Target: Tol-pal system-associated acyl-CoA thioesterase

Target sequence: MSDRSRIFEWPIRVYFEDTDSAGIVYYANYLKFMERARSEWLRSFGIDVGKLVQSEKALFVVRSIQVNYQRPARLSDLLTVTVSLKRIGHASLELWQEVIRRNDTLCSSSLQLACLNADSLRPCRIPKQILEKL

Starting minibinder sequence: GARLVRTFSVTASDDDDGFTPEEARELLGQGPTDEEQAAAKEALEKALEKAPPGSKLNITITFTLDLD

A model of the two together, with the target as the first chain:
């Protein structure tokens, strides 16, 4: 159970494409950084989100995310994006993610992911093979 | 179709954390629809009306999946 409290970290560099003309990252691009970190978090368990539809007939979607923006991310920043698993439901995962620059938290977020059947797009149970790896 | 609906909350910060008004405008400067852009601008302007001069701003955005 201590493994579920472990914080996964993923480095992301801010590029021009992520920012406006003033070099500040748009609010929606933080979601892209967090999504990359989640994809790599799952990959660290041997779960490839790109193949999940074919292998398990399942996909994860964001049902909700609340993001608290505390300081701006800027062009050329090296960010650490975290993933913490907080709860495993039947058909959902609850995660906490932060975007960090050095010792500063730039934003924090509470996320709920839903597991959907890839064909019907209705909620479905998280496949056992996935649950065993988390 | 499925999409993430955005809700914006902007408040004055009690400390040195937060966004200057200009930084907040840049953070919120793009949205997928005119309606969402207008909502972000309204939340920002309301917070600036209430804030002490020189205040920084804290910004919370909630994204919720809408399956309609």
């Amino acid at each position: 159970m201590s493994d579920r409290s472990r914080i996964f970290e993923w480095p992301i560099r801010v590029y021009f494409e992520d920012t406006d003309s003033a070099g500040i990252v748009y609010y929606a691009n933080y979601l892209k950084f967090m999504e990359r970190a989640r994809s790599e978090w799952l990959r660290s368990f041997g779960i490839d989100v790109g193949k999940l539809v074919q292998s398990e007939k399942a996909l994860f979607v964001v049902r909700s995310i609340q993001v608290n923006y505390q300081r701006p991310a800027r062009l050329s920043d090296l960010l650490t994006v975290t993933v913490s698993l907080k709860r495993i439901g039947h058909a959902s995962l609850e995660l906490w993610q932060e975007v960090i620059r050095r010792n500063d938290t730039l934003c924090s977020s509470s996320l709920q992911l839903a597991c959907l059947n890839a064909d019907s797009l209705r909620p479905c149970r998280i496949p056992k093979q996935i649950l065993e790896k988390l | 179709g499925a999409r993430l609906v955005r809700t914006f909350s902007v408040t004055a910060s009690d400390d040195d954390d937060g966004f200057t008004p200009e930084e907040a405008r840049e953070l919120l400067g793009q949205g997928p629809t005119d309606e969402e852009q207008a909502a972000a601008k309204e939340a920002l302007e309301k917070a600036l009306e209430k804030a002490p001069p020189g205040s920084k701003l804290n910004i919370t955005i909630t994204f919720t999946l809408d399956l309609d």

Nothing here is measured; all structures and outcomes are computed predictions.

## Variant 1: Ile59

With methionine in place of the binder's Ile59, is binding predicted to be tighter or looser than in the starting design?

Result: Neither; it is expected to bind about as well. On the binder's second strand, both residues lie against target Tyr69 and share a backbone hydrogen bond with it. Either nonpolar side chain seems adequate, and the starting design remains the running best.

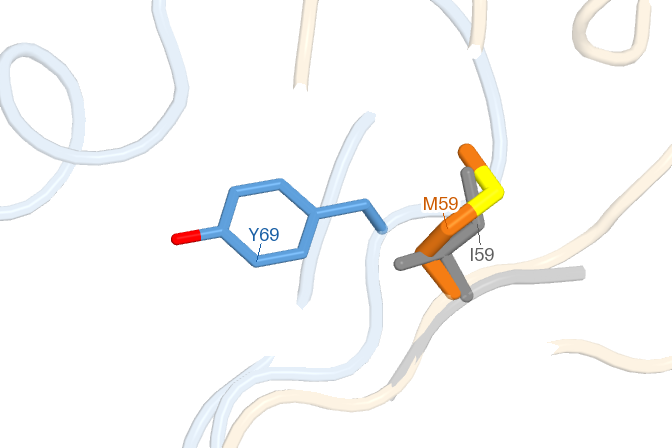
Methionine in place of Ile59 beside target Tyr69, with the old side chain gray, the new one orange and the target residue blue. Dashes in these pictures mark polar contacts in a single prediction; a bond that most other predictions lack is treated as absent in the text.

## Variant 2: Leu27

Does predicted binding survive intact with tyrosine in place of the binder's Leu27?

Result: No, it weakens in the model. Leu27, in the binder's first helix, touches target Tyr27 and Tyr69. Tyrosine also reaches target Ile24 and Tyr30, hydrogen bonding to the latter, but a backbone hydrogen bond to target Tyr27 disappears. Burying the hydroxyl may cost more than its new bond repays. The substitution is dropped.

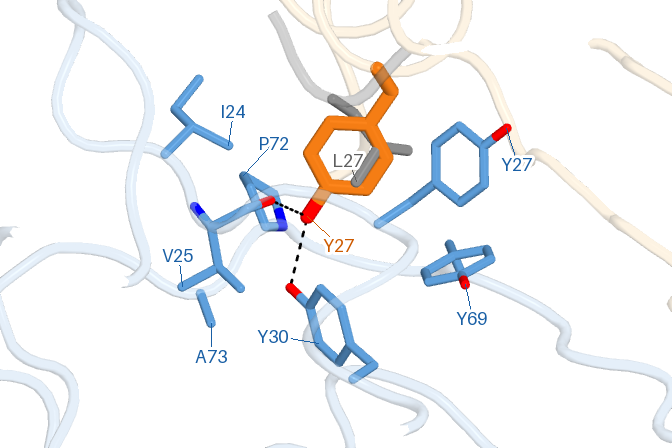
Tyrosine in place of Leu27, with target Ile24, Tyr27, Tyr30 and Tyr69.

## Variant 3: Glu26

What is the predicted effect of alanine in place of the binder's Glu26?

Result: Neutral; computed binding is essentially unaltered. This first-helix glutamate touches target Asp20, Ala22 and Ile24, whereas alanine touches only Ile24. Removing a negative charge from beside Asp20 may offset the lost contacts, or the position may simply matter little. Glu26 stays.

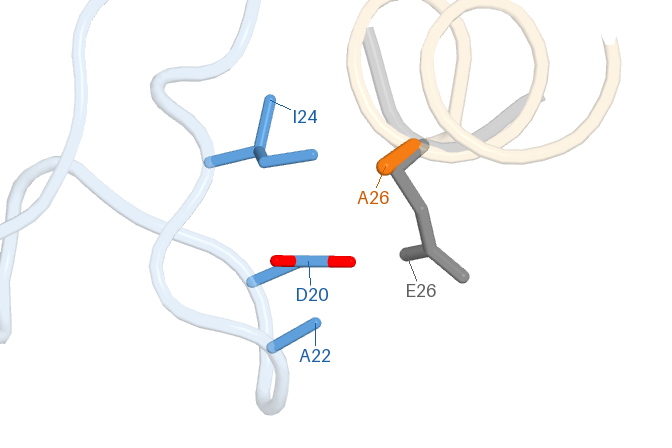
Alanine in place of Glu26, with target Asp20, Ala22 and Ile24.

## Variant 4: Leu27

Does phenylalanine in place of the binder's Leu27 improve predicted affinity?

Result: Yes, predicted affinity improves. The ring keeps leucine's contacts with target Tyr27 and Tyr69 and adds Ile24, Tyr26 and Tyr30, although the backbone hydrogen bond is lost. It probably fills this aromatic pocket without the burden of tyrosine's hydroxyl. Binder Asp15 also gains a salt bridge to target Arg71, but that appeared in variants 1 and 2 without benefit. This variant becomes the running best.

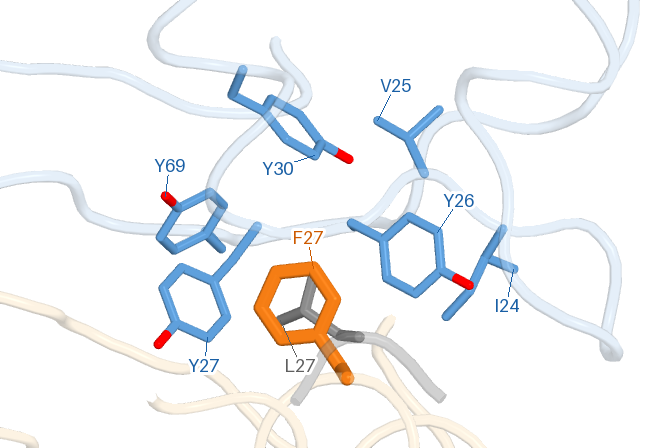
Phenylalanine in place of Leu27, with target Ile24, Tyr26, Tyr27, Tyr30 and Tyr69.

## Variant 5: Glu26

Is arginine in place of the binder's Glu26 expected to weaken binding?

Result: Not weaker, just equivalent in the prediction. Arginine turns the like-charge encounter with target Asp20 into a salt bridge, hydrogen bonds to Ser21 and touches Ala22. These attractive contacts bring no clear gain, perhaps because water competes for the same groups. The running best is unchanged.

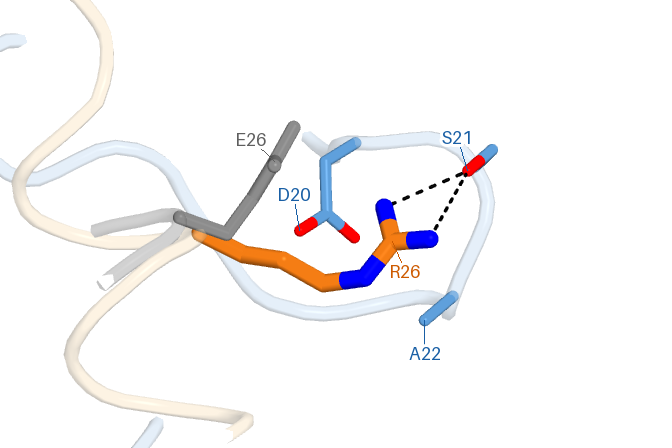
Arginine in place of Glu26, with target Asp20, Ser21 and Ala22.

## Variant 6: Asp17

With lysine in place of the binder's Asp17, is modelled binding tighter or looser than in the running best?

Result: Modelled binding is looser. From a binder loop, Asp17 forms a salt bridge with target Arg71. Lysine only grazes target Gln70, and the bridge from binder Asp15 to Arg71 goes too. A positive charge probably sits poorly near that arginine, so Asp17 is retained.

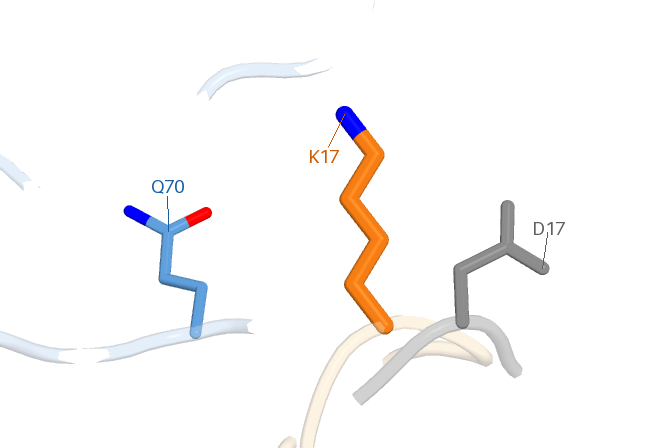
Lysine in place of Asp17 near target Gln70, with the old binder superimposed on the new pose.

## Variant 7: Phe27

Does predicted binding hold up with tryptophan in place of the binder's Phe27?

Result: No, it is predicted to weaken. Tryptophan meets the same pocket residues and adds a hydrogen bond to the backbone of target Val25. Elsewhere, binder Asp17 loses its bridge to target Arg71, and binder Phe63 loses touch with target Val67. The larger ring may fit only by disturbing other parts of the interface. Phe27 stays.

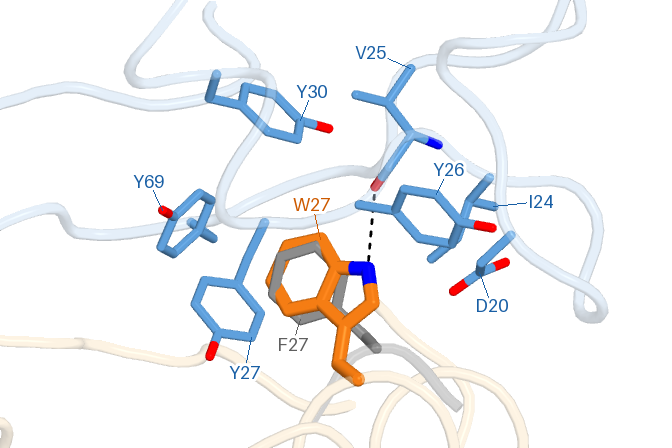
Tryptophan in place of Phe27, with target Ile24, Val25, Tyr26, Tyr27, Tyr30 and Tyr69.

## Variant 8: Phe19

How does valine in place of the binder's Phe19 affect computed binding?

Result: Very unfavourably; computed binding suffers greatly. The phenylalanine extends from a loop across target Ile24, Tyr69, Gln70, Arg71 and Pro72. Valine merely brushes Gln70 and Pro72, and binder Asp15 loses its bridge to Arg71. A short, branched side chain apparently cannot cover this broad patch, and the substitution is discarded.

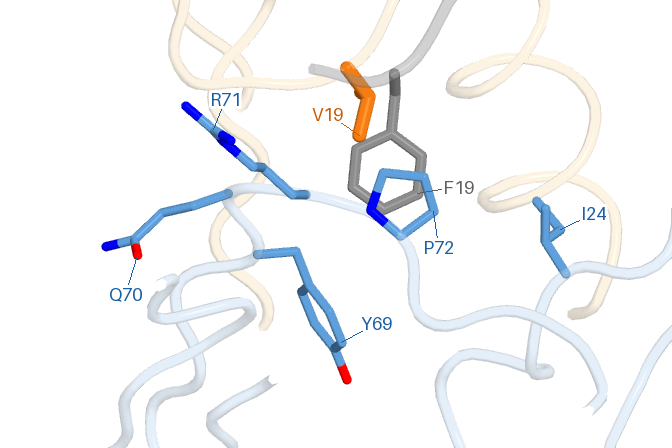
Valine in place of Phe19, with target Ile24 and Tyr69 through Pro72.

## Variant 9: Asp15

Does tyrosine in place of the binder's Asp15 raise the expected affinity?

Result: No, expected affinity is steady. This loop position gives up its salt bridge with target Arg71, but the tyrosine rests against both Arg71 and Gln70. Either the ring compensates or this particular bridge contributes little. The running best keeps Asp15.

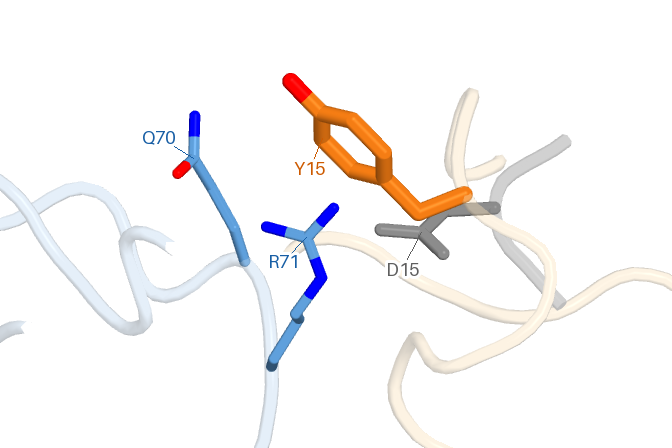
Tyrosine in place of Asp15, with target Gln70 and Arg71.

## Variant 10: Gly18

Is tryptophan in place of the binder's Gly18 predicted to make a weaker binder?

Result: Yes, a far weaker one is predicted. The loop glycine only skims target Gln70, Arg71 and Pro72. Tryptophan settles against Gln70, but binder Asp15 loses its bridge to Arg71 and binder Arg6 parts from target Tyr27. Accommodating so much bulk probably shifts how the binder sits. Gly18 remains.

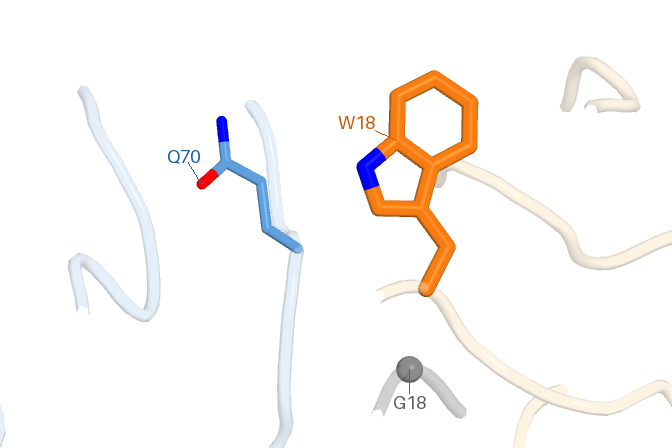
Tryptophan in place of Gly18, with target Gln70.

## Variant 11: Pro32

With glycine in place of the binder's Pro32, is the target expected to be held more tightly or more loosely?

Result: More tightly than by the running best, according to the prediction. Both loop residues make only glancing contact with target Tyr27, so their own contacts do not explain the gain. However, binder Leu28 now rests on that tyrosine, possibly because a more flexible loop lets it approach. This variant, carrying Phe27 and Gly32, becomes the running best.

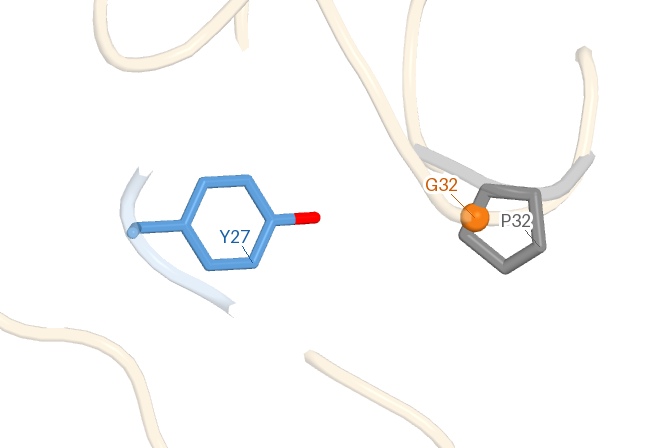
Glycine in place of Pro32, with target Tyr27.

## Variant 12: Gly18

Does modelled binding survive alanine in place of the binder's Gly18?

Result: Yes, modelled binding is essentially intact. Like glycine, alanine scarcely reaches target Gln70, Arg71 and Pro72. That a methyl group is tolerated suggests tryptophan's problem is its size, rather than a strict need for glycine in this loop. Without a gain, alanine is not carried forward.

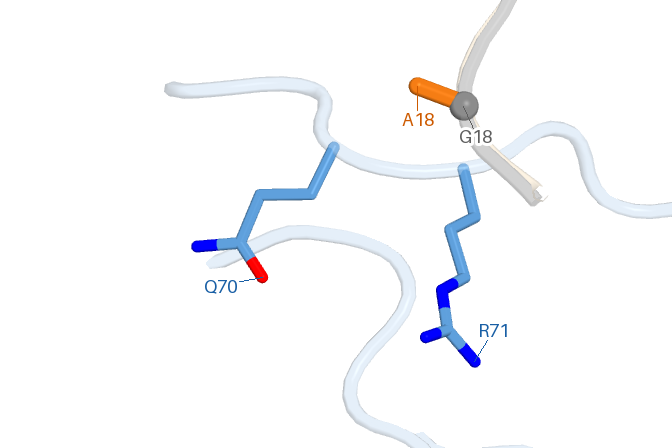
Alanine in place of Gly18, with target Gln70 and Arg71.

## Variant 13: Glu26

Now that the binder carries Gly32, what is the predicted effect of arginine in place of Glu26?

Result: Neutral; predicted binding is about the same. Arginine again bridges to target Asp20, hydrogen bonds to Ser21 and touches Ala22. Negative, neutral and positive side chains have all fared alike, suggesting that this helix position contributes little. Glu26 is kept.

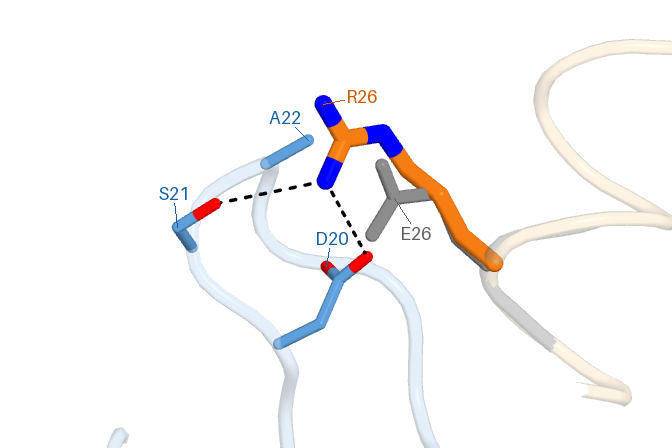
Arginine in place of Glu26, beside target Asp20, Ser21 and Ala22.

## Variant 14: Phe8

Does arginine in place of the binder's Phe8 improve computed affinity?

Result: No, computed affinity drops sharply. Phe8, on the binder's first strand, lies against target Tyr27, and arginine trades that contact for a hydrogen bond. Binder Phe27 also loses touch with target Tyr26, and binder Asp17 loses its bridge to target Arg71. A charge likely suits this aromatic region poorly and may unsettle the binder's own packing. Phe8 stays.

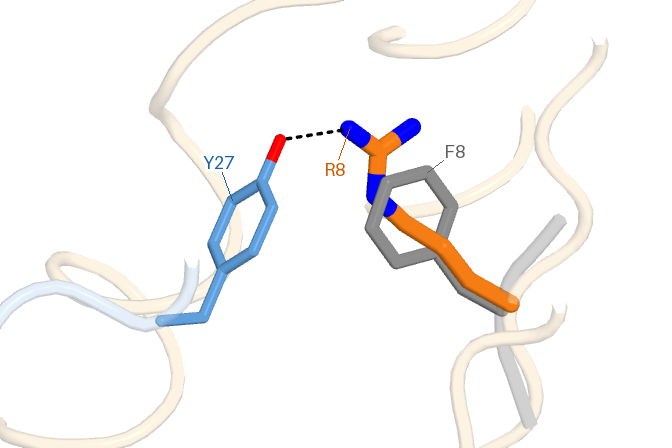
Arginine in place of Phe8, with target Tyr27.

## Variant 15: Phe19

Is leucine in place of the binder's Phe19 expected to weaken binding?

Result: Yes, expected binding is much weaker. Where the ring spans target Tyr69 through Pro72, leucine retains only Gln70, and the bridge from binder Asp15 to target Arg71 is lost. Together with valine, this suggests that nonpolar character alone is insufficient and that the loop needs the ring's reach and flat face. Phe19 is retained.

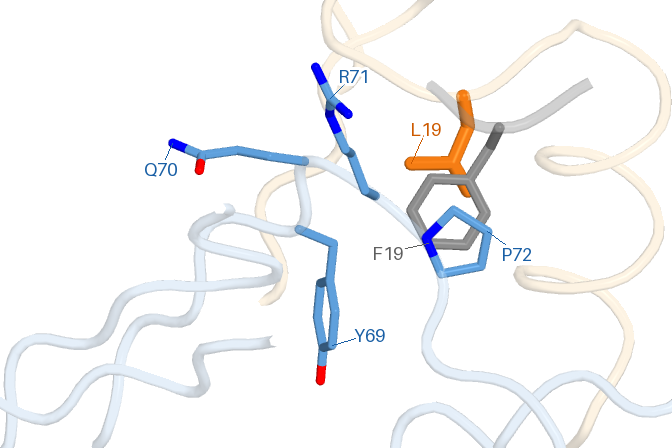
Leucine in place of Phe19, with target Tyr69, Gln70, Arg71 and Pro72.

## Variant 16: Leu65

With methionine in place of the binder's Leu65, is predicted binding tighter or looser?

Result: Neither; predicted binding roughly matches the running best. This second-strand position keeps its packing and backbone hydrogen bond with target Arg63, and methionine also reaches target Val61. As at position 59, the backbone pairing may matter more than the exact side chain. Leu65 stays.

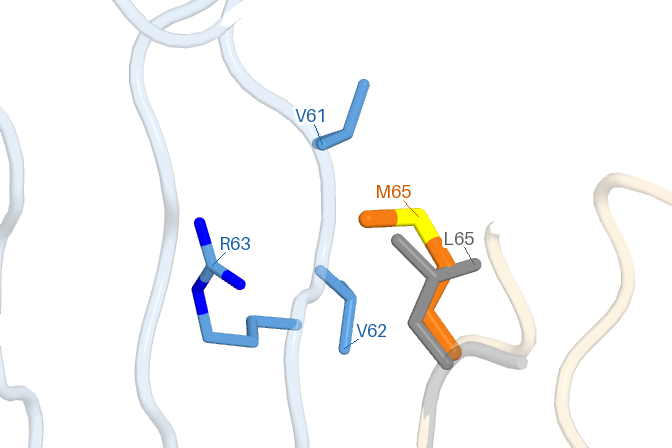
Methionine in place of Leu65, with target Val61, Val62 and Arg63.

## What this target wants

The best design overall is variant 11, with phenylalanine in place of Leu27 and glycine in place of Pro32. It is predicted to bind far better than the starting design.

Final sequence: GARLVRTFSVTASDDDDGFTPEEAREFLGQGGTDEEQAAAKEALEKALEKAPPGSKLNITITFTLDLD

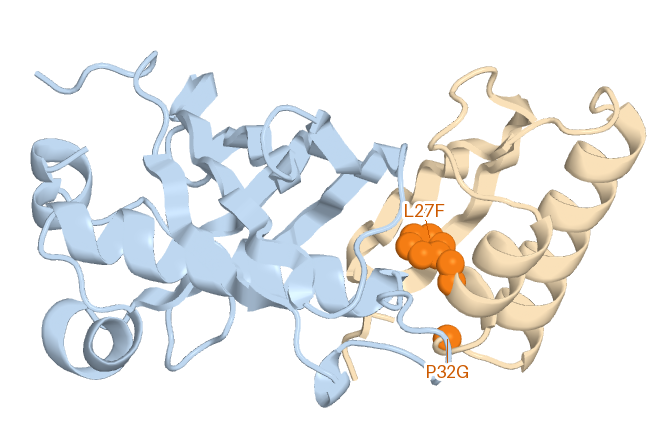
The final complex, with the target pale blue, the binder pale orange and the side chains that differ from the start as orange spheres.

The predictions favour phenylalanine at three binder positions: 8 against target Tyr27, 19 across target Tyr69 through Pro72, and 27 in the tyrosine-lined pocket. They also favour aspartate at binder position 17, facing target Arg71, and glycine over proline at 32. Alongside these, binder Ile59, Ile61, Phe63 and Leu65 pair their backbones with the target strand from Arg63 to Tyr69, an arrangement probed only by mild substitutions. Binder positions 15 and 26 accept the changes tried, so a salt bridge does not by itself imply better predicted binding.

The predictions argue against lysine at binder position 17, great bulk at 18, smaller aliphatic side chains at 19, arginine at 8, and a hydroxyl-bearing or larger ring at 27.